# Side-chain swaps in a minibinder against a Clostridiaceae amidase

The target was an N-acetylmuramoyl-L-alanine amidase from Clostridiaceae, or possibly one domain of it. The site comprised a hydrophobic strand, a helix and the surrounding loops.

Target sequence: MKILETNLIFKNNLKKMNKPSMIIIHHAAHSSANVYDIYRWHIENGWNGFGYHFLVVKDGQIYRGRPENTVGAHTKSYNNISLGICMQGNYGVEEISQIQFKALTSLC

Starting binder, 89 residues: MIKLDDNSFIIEVESQEELDKVIKDNPDYIPFIVVDDGEDEDGELTIISAIVDFRKKGTDSPFTPSYLAIMLERIFPKNKGLLHDALNQ

In silico complex, binder last:
Amino acid sequence: MKILETNLIFKNNLKKMNKPSMIIIHHAAHSSANVYDIYRWHIENGWNGFGYHFLVVKDGQIYRGRPENTVGAHTKSYNNISLGICMQGNYGVEEISQIQFKALTSLC
Amino acid sequence: MIKLDDNSFIIEVESQEELDKVIKDNPDYIPFIVVDDGEDEDGELTIISAIVDFRKKGTDSPFTPSYLAIMLERIFPKNKGLLHDALNQ
Repeated sequence: MKILETNLIFKNNLKKMNKPSMIIIHHAAHSSANVYDIYRWHIENGWNGFGYHFLVVKDGQIYRGRPENTVGAHTKSYNNISLGICMQGNYGVEEISQIQFKALTSLC
Repeated sequence: MIKLDDNSFIIEVESQEELDKVIKDNPDYIPFIVVDDGEDEDGELTIISAIVDFRKKGTDSPFTPSYLAIMLERIFPKNKGLLHDALNQ
């Protein structure tokens, strides 16, 4: 499993997080948003930048967002105790491919 | 509540308040959560619904792709068939 690194810039220093106790999986709710599209949307919403720790792309690539030892911005009340994984896609209207599902299970 | 095995079960919730309650009520379990996100009136991310796999602490019970497939099929119904494919891995 290869995790692709990013050079995302955050408005403020990221807070450090102790070892997380849980994993929370989200979908982007957008069929084609890449890591930089989501970063831009989070900045435009007034957030410090990309809120998840990982993005799993439809082709099975995995991008690192926030470092795993930093607090996320993905789930109210759980950001400081969890890893946030975002899946590229809008799963209310489309299916998860086997390639993406296997990438997700490998990361977990 | 759906029991997956002797050491794990899933609960479906439809709000942040319900999610917070089920996690607080099950302190002896480790939650693994899938969330369907939406936006509130202020444009903030919110939880439309979530499904939580609770796995008992202190058991040798690693992550299970089949259980994730079940969770994804239930919270995102367009994904029926994931469990079948996961069992063939």

The binder's third strand paired with the target's strand, through backbone hydrogen bonds from Ile33 and Val35 to target Ile23 and Ile25. Its second and third helices gathered around target Phe101, while its first lay against target Tyr78.

Nothing was measured: all structures and outcomes here came from computational prediction. Each step applied swaps to the incumbent, the best design so far.

## Val34His/Ala86Pro

Val34His/Ala86Pro was predicted to bind more weakly than the start and was dropped. His34 still touched target Ile25, but Pro86 lost alanine's contact with target Phe101. Proline may have distorted the third helix, and histidine may have been too polar for its neighbor.

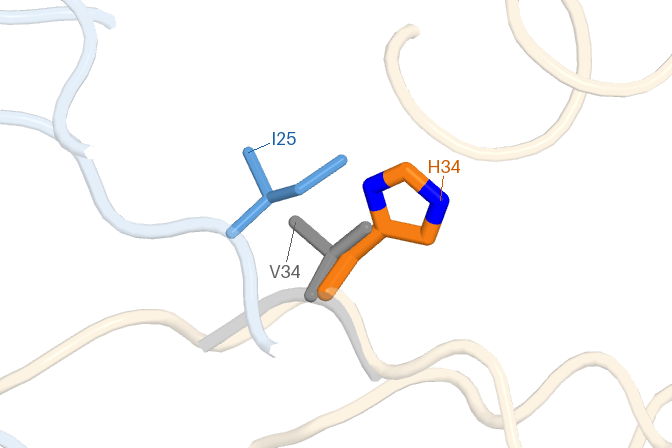
Val34His beside target Ile25, with the old side chain gray, the new one orange and target residues blue. Throughout, dashed lines are the polar contacts of just the one model drawn; some don't hold up in repeat predictions, and the text doesn't count them.

## Leu19Phe/Asp20His/Leu72Lys

Predicted affinity was far lower with Leu19Phe/Asp20His/Leu72Lys, so the start remained the incumbent. Both first-helix positions kept their contacts with target Tyr78. Leu72 had rested against target Ile96 and Phe101, whereas lysine reached only Ile96. A charge in this hydrophobic patch was a plausible cause.

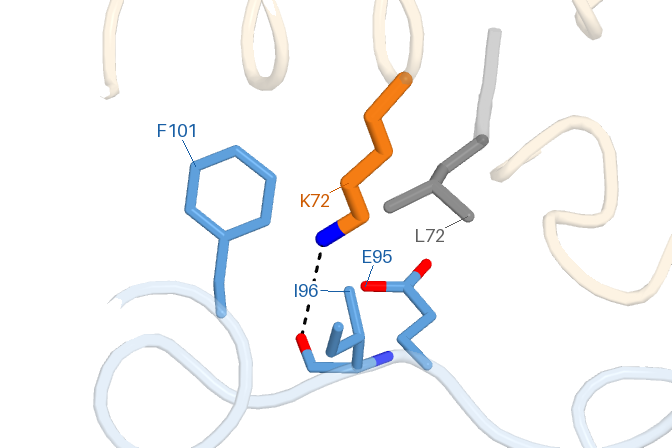
Leu72Lys with target Glu95, Ile96 and Phe101.

## Asp36Glu/Leu45Arg/Asp85Lys

Asp36Glu/Leu45Arg/Asp85Lys was predicted to bind more tightly and became the incumbent. The longer Glu36 kept a hydrogen bond to target His27 and added packing against it. On the fourth strand, Arg45 preserved the contact with target Trp47 and gained a hydrogen bond to target Tyr52. In the third helix, Lys85 traded a hydrogen bond to target Gln98 for a salt bridge with target Glu95, a natural partner for a positive charge. Any of the three could have contributed.

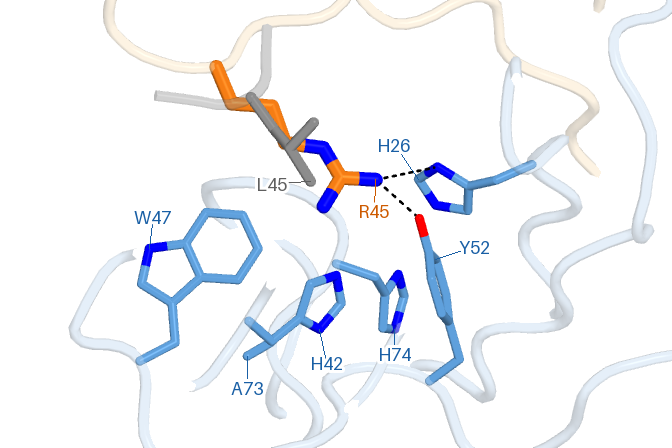
Leu45Arg among target His26, Trp47, Tyr52 and His74.

## Ser66Ile/Ala86Val

Ser66Ile/Ala86Val was expected to enhance affinity further and was carried forward. Position 66, in the second helix, made no lasting target contact before or after. Val86 met target Phe101 as alanine had. Valine might have covered the ring more fully, but the contacts alone did not explain the gain.

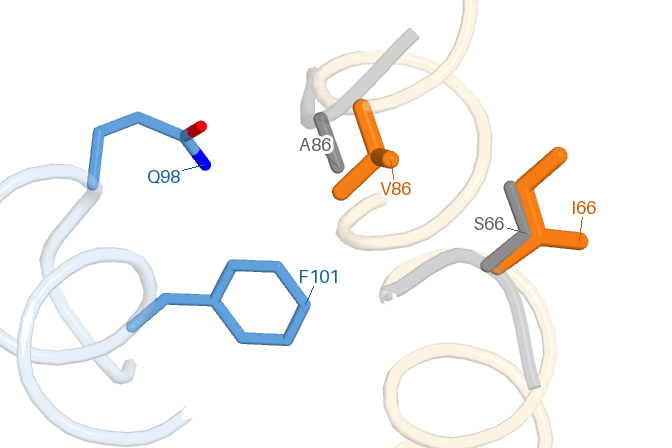
Ala86Val and Ser66Ile with target Gln98 and Phe101.

## Val35Ala/Asp40Glu

Val35Ala/Asp40Glu was predicted to be damaging and was discarded. Ala35 kept the backbone pairing but lost valine's packing against target Ile24 and His26, probably because a methyl group was too short. Glu40 gained a hydrogen bond to target Trp47, and nearby binder residues formed salt bridges with target Lys76, without rescuing the design.

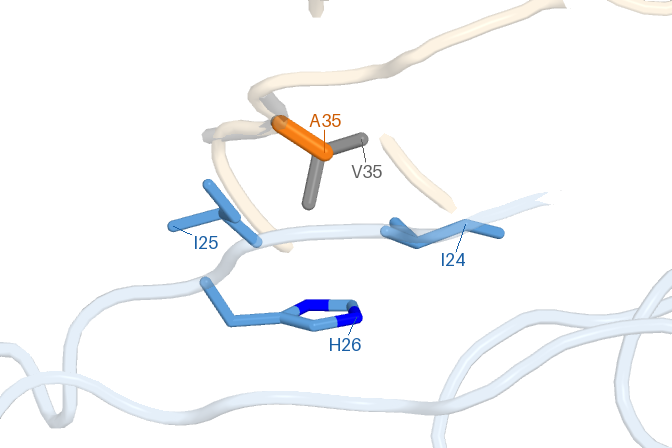
Val35Ala opposite target Ile24, Ile25 and His26.

## Phe32Met/Ile51Val/Thr64Leu

Predicted affinity hardly moved with Phe32Met/Ile51Val/Thr64Leu, and the incumbent stayed. On the pairing strand, Met32 lost target Ile23 and Ile25 but retained Cys108, which the binder's loop residue Leu64 now also touched. Position 51 remained out of contact. Lost and added hydrophobic packing may have balanced.

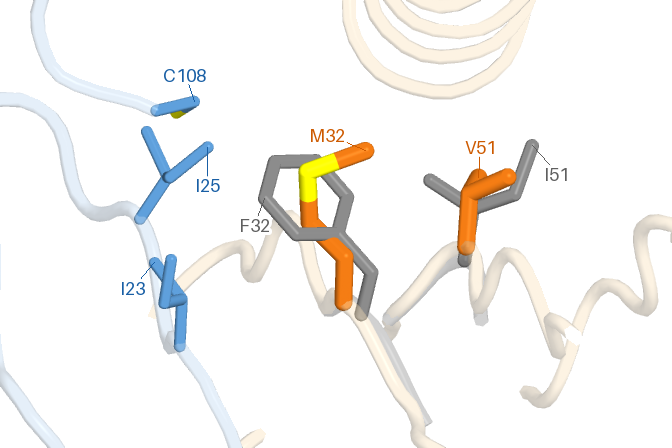
Phe32Met and Ile51Val with target Ile23, Ile25 and Cys108.

## Asp40Glu/Thr64Leu

Asp40Glu/Thr64Leu was expected to reduce affinity and was not kept. Glu40 and Leu64 gained contacts with target Trp47 and Cys108, respectively. However, binder Phe32 left target Ile25, and Glu36 lost its hydrogen bond to target His27, suggesting that the additions came at the expense of the strand's fit.

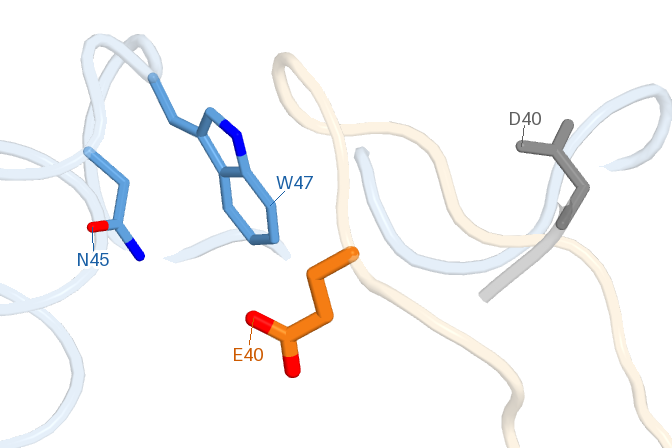
Asp40Glu near target Asn45 and Trp47, with the old binder laid onto the new pose.

## Val35Arg/Leu82Ile

Val35Arg/Leu82Ile was predicted to bind much more weakly. Arg35 kept valine's contacts and added hydrogen bonds to target His74 and Thr75, while Ile82 stayed against target Phe101. Elsewhere, binder Asp37, Arg45 and Lys85 lost interactions with target His26, Trp47 and Glu95, respectively. Accommodating the long, charged arginine may have disturbed the wider interface.

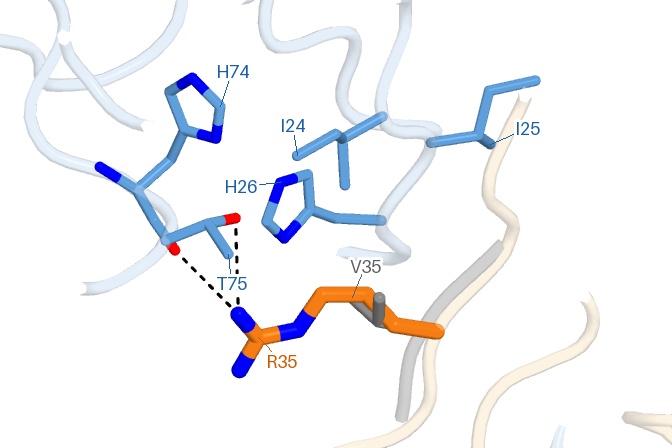
Val35Arg with target Ile24, His26, His74 and Thr75.

## Val35Ile/Asp53Ala

Val35Ile/Asp53Ala was predicted to be tolerated, though it did not replace the incumbent. Isoleucine, beta-branched and nonpolar like valine, preserved the packing against target Ile24 and His26. Position 53 stayed off the interface, and binder Asp37 took over from Glu36 at target His27.

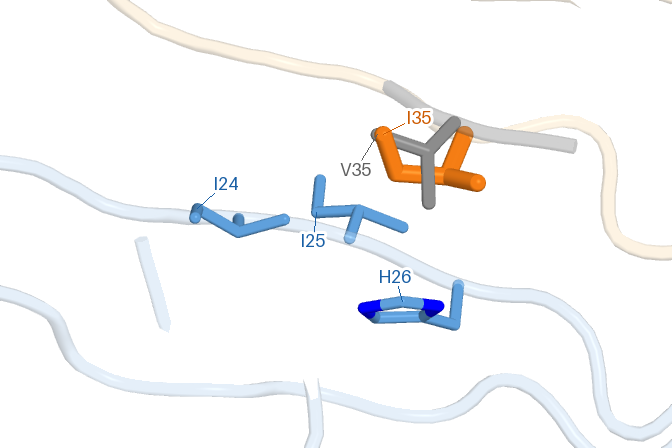
Val35Ile opposite target Ile24, Ile25 and His26.

## Phe32Ile/Val34Leu/Lys78Glu

With Phe32Ile/Val34Leu/Lys78Glu, predicted affinity was far lower. Ile32 only grazed target Ile23 and Ile25 and lost Cys108, although Leu34 still met target Ile25. In the binder's loop, Glu78 kept target Val93 but lost Glu94. Poorer packing at position 32 and repulsion between the glutamates were both plausible causes.

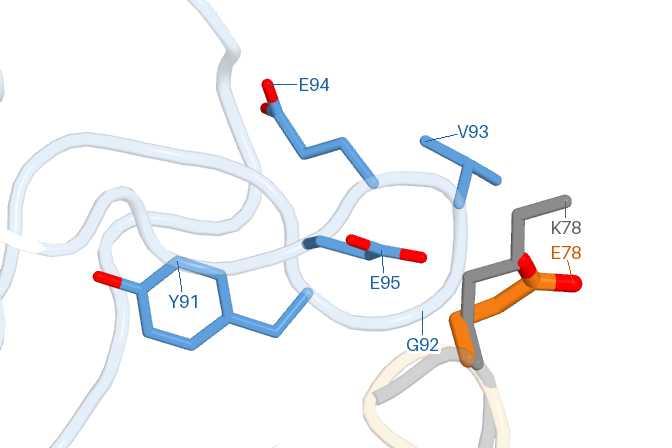
Lys78Glu beside target Val93, Glu94 and Glu95.

## Asp37Glu/Lys78Leu/Lys85Gln

Weaker binding was predicted for Asp37Glu/Lys78Leu/Lys85Gln. Glu37 lost aspartate's hydrogen bond to target His26, and Leu78 lost contact with target Glu94. Gln85 exchanged the salt bridge with target Glu95 for a hydrogen bond to target Gln98. Removing both lysines probably made the binder a poorer match for this acidic loop.

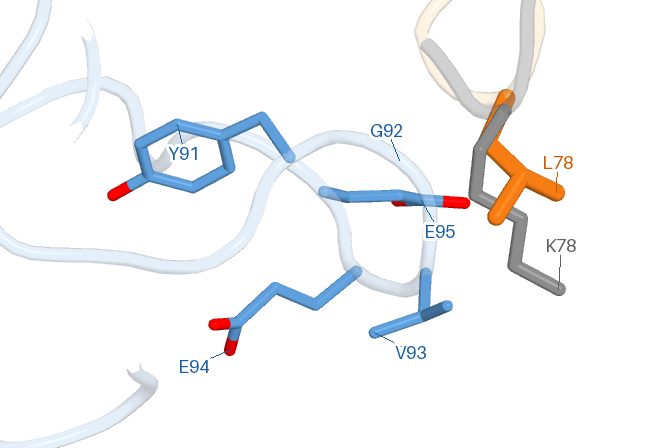
Lys78Leu beside target Val93, Glu94 and Glu95.

## Ile23Phe/Val35Gln

The binder swaps Ile23Phe/Val35Gln were expected to reduce affinity. Phe23, in the first helix, retained target Tyr78 and added Met22 and Ile81. Gln35 kept valine's contacts and hydrogen-bonded to target Thr75. These gains did not explain the decline, although burying a polar amide may have been costly.

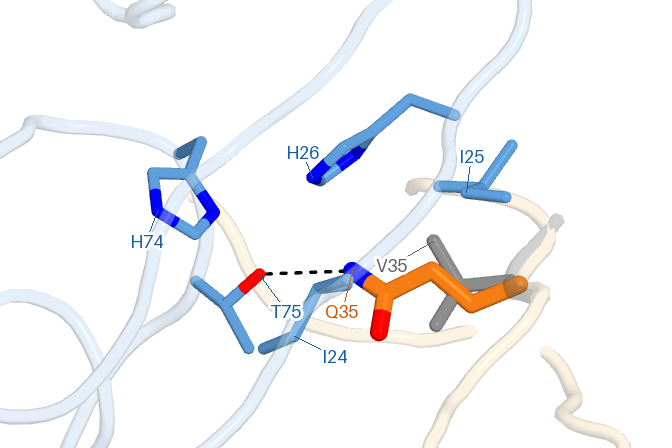
Val35Gln with target Ile24, His26, His74 and Thr75.

## Ile33Leu/Phe76Met

Ile33Leu/Phe76Met was predicted to be severely damaging. Leu33 preserved the backbone pairing and the contact with target Ile24. In the loop, Met76 kept target His27 and Tyr91 and added Met87. The contacts offered little explanation; leucine's lower strand preference or the missing aromatic ring might have mattered.

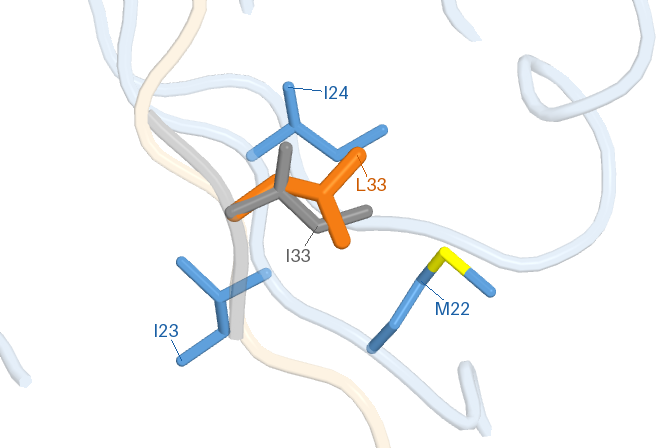
Ile33Leu opposite target Met22, Ile23 and Ile24.

## Leu72Lys/Asn79Val

Leu72Lys/Asn79Val was predicted to bind far more weakly. The binder shifted on the target, and neither new residue held a stable contact. Gone were leucine's packing against target Ile96 and Phe101 and asparagine's hydrogen bonds to the backbone of target Glu94 and Ile96, which a valine side chain could not make. Both designs carrying Lys72 had fared very poorly, though neither isolated it.

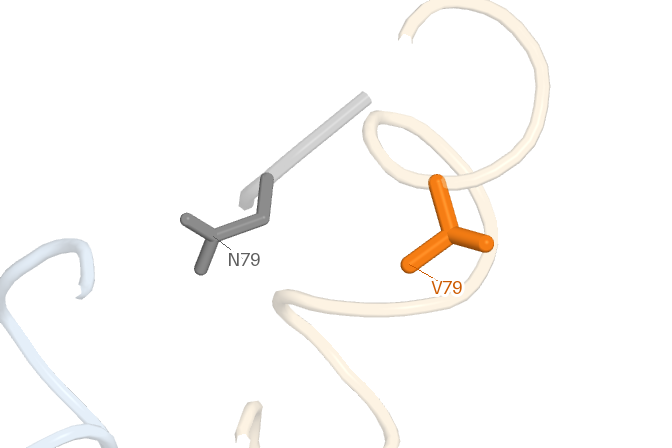
Asn79Val, with the old binder laid onto the new pose and no target residue near enough to draw.

## Val35Tyr/Leu68Phe

Val35Tyr/Leu68Phe was expected to reduce affinity sharply. Both residues kept their old contacts, with Tyr35 also reaching target Thr75 and the second helix's Phe68 reaching target Ile25. Meanwhile, binder Phe32 lost target Ile25 and Glu36 lost target His27, suggesting that the added rings crowded their neighbors.

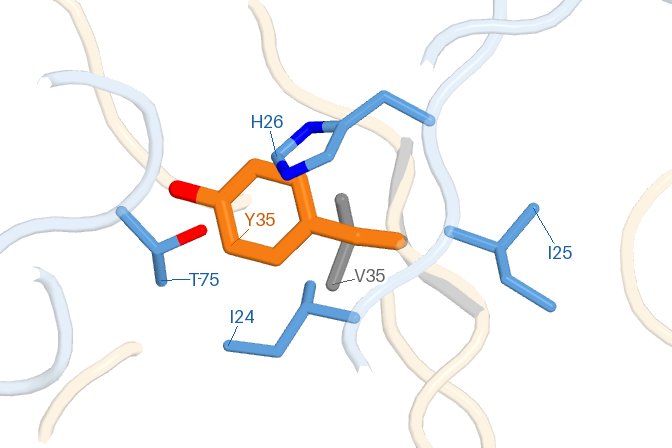
Val35Tyr with target Ile24, Ile25, His26 and Thr75.

## Phe32Tyr/Arg45Lys/Phe63Tyr

Predicted affinity was lower for Phe32Tyr/Arg45Lys/Phe63Tyr. Both phenylalanines had touched target Cys108, but neither tyrosine did, and Tyr32 also lost target Ile25. Lys45 merely brushed target Trp47 and Tyr52. The hydroxyls may have suited the hydrophobic patch poorly, and lysine lacked arginine's flat, hydrogen-bonding guanidinium group.

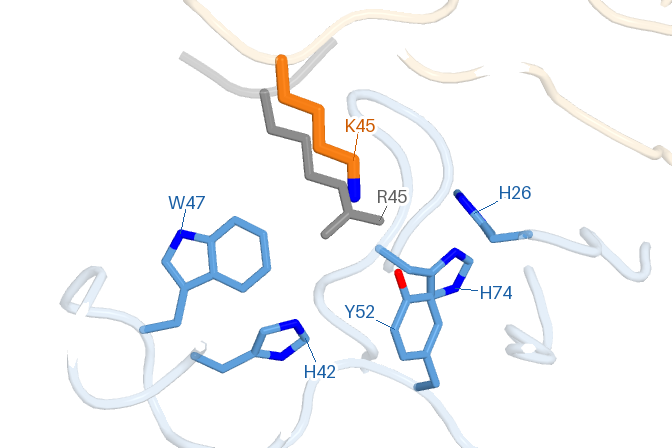
Arg45Lys among target His26, Trp47, Tyr52 and His74.

## Glu36Arg/Lys78His

Glu36Arg/Lys78His was predicted to bind about as tightly as the incumbent, which was retained. Arg36 gave up target His27 and only skimmed Gly92. His78 stayed against target Val93 and Glu94 and added a hydrogen bond to the Val93 backbone, perhaps offsetting that loss.

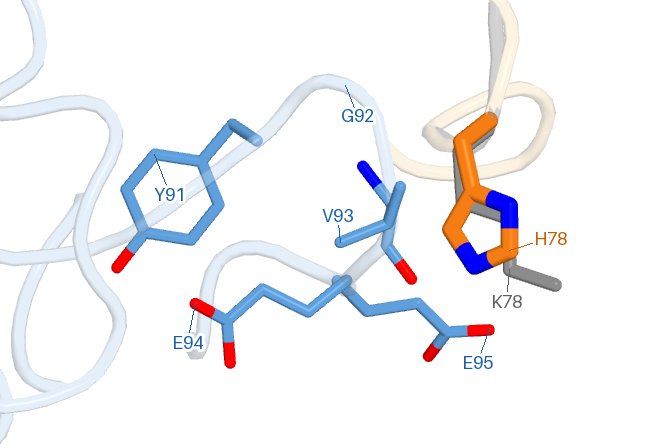
Lys78His beside target Val93, Glu94 and Glu95.

## Asp36Glu/Leu45Arg/Ser66Ile/Asp85Lys/Ala86Val

The best design combined the swaps of the third and fourth steps. It was predicted to bind far more tightly than the start, with a confidently modelled interface.

Final binder: MIKLDDNSFIIEVESQEELDKVIKDNPDYIPFIVVEDGEDEDGERTIISAIVDFRKKGTDSPFTPIYLAIMLERIFPKNKGLLHKVLNQ

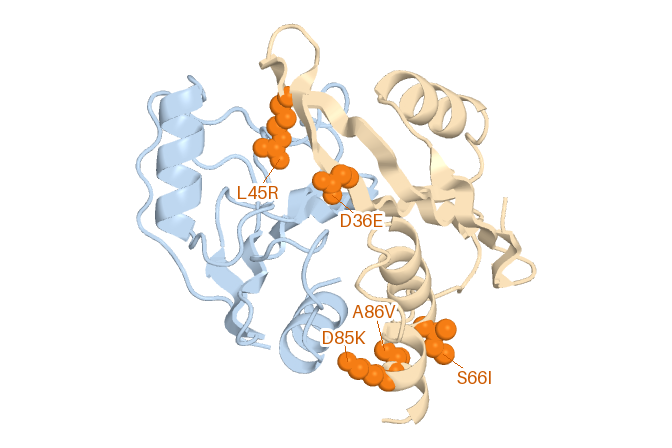
The final complex, with the target pale blue, the binder pale orange and the side chains changed from the start as orange spheres.

Because swaps always came in groups, preferences at single positions remained inferences. The predictions favored a binder strand paired with target Ile23 to Ile25, carrying Phe32 (or methionine), Ile33, Val34 and a beta-branched valine or isoleucine at position 35. Around target Phe101, they favored aliphatic binder residues: Leu68, Leu72, Leu82 and Val86.

At the edges, they favored Asp37 at target His26, Arg45 at target Trp47 and Tyr52, and the aromatic Phe76 at target His27 and Tyr91. The target's acidic loop was best matched by the binder's hydrogen-bonding Asn79, positive Lys85, and lysine or histidine at position 78.

The predictions disfavored binders with a charge at position 72, proline at 86, glutamate at 40, or a tiny, polar or aromatic residue at 35. Extra contacts alone were a poor guide, since several designs gained them while losing established ones and were predicted to bind more weakly.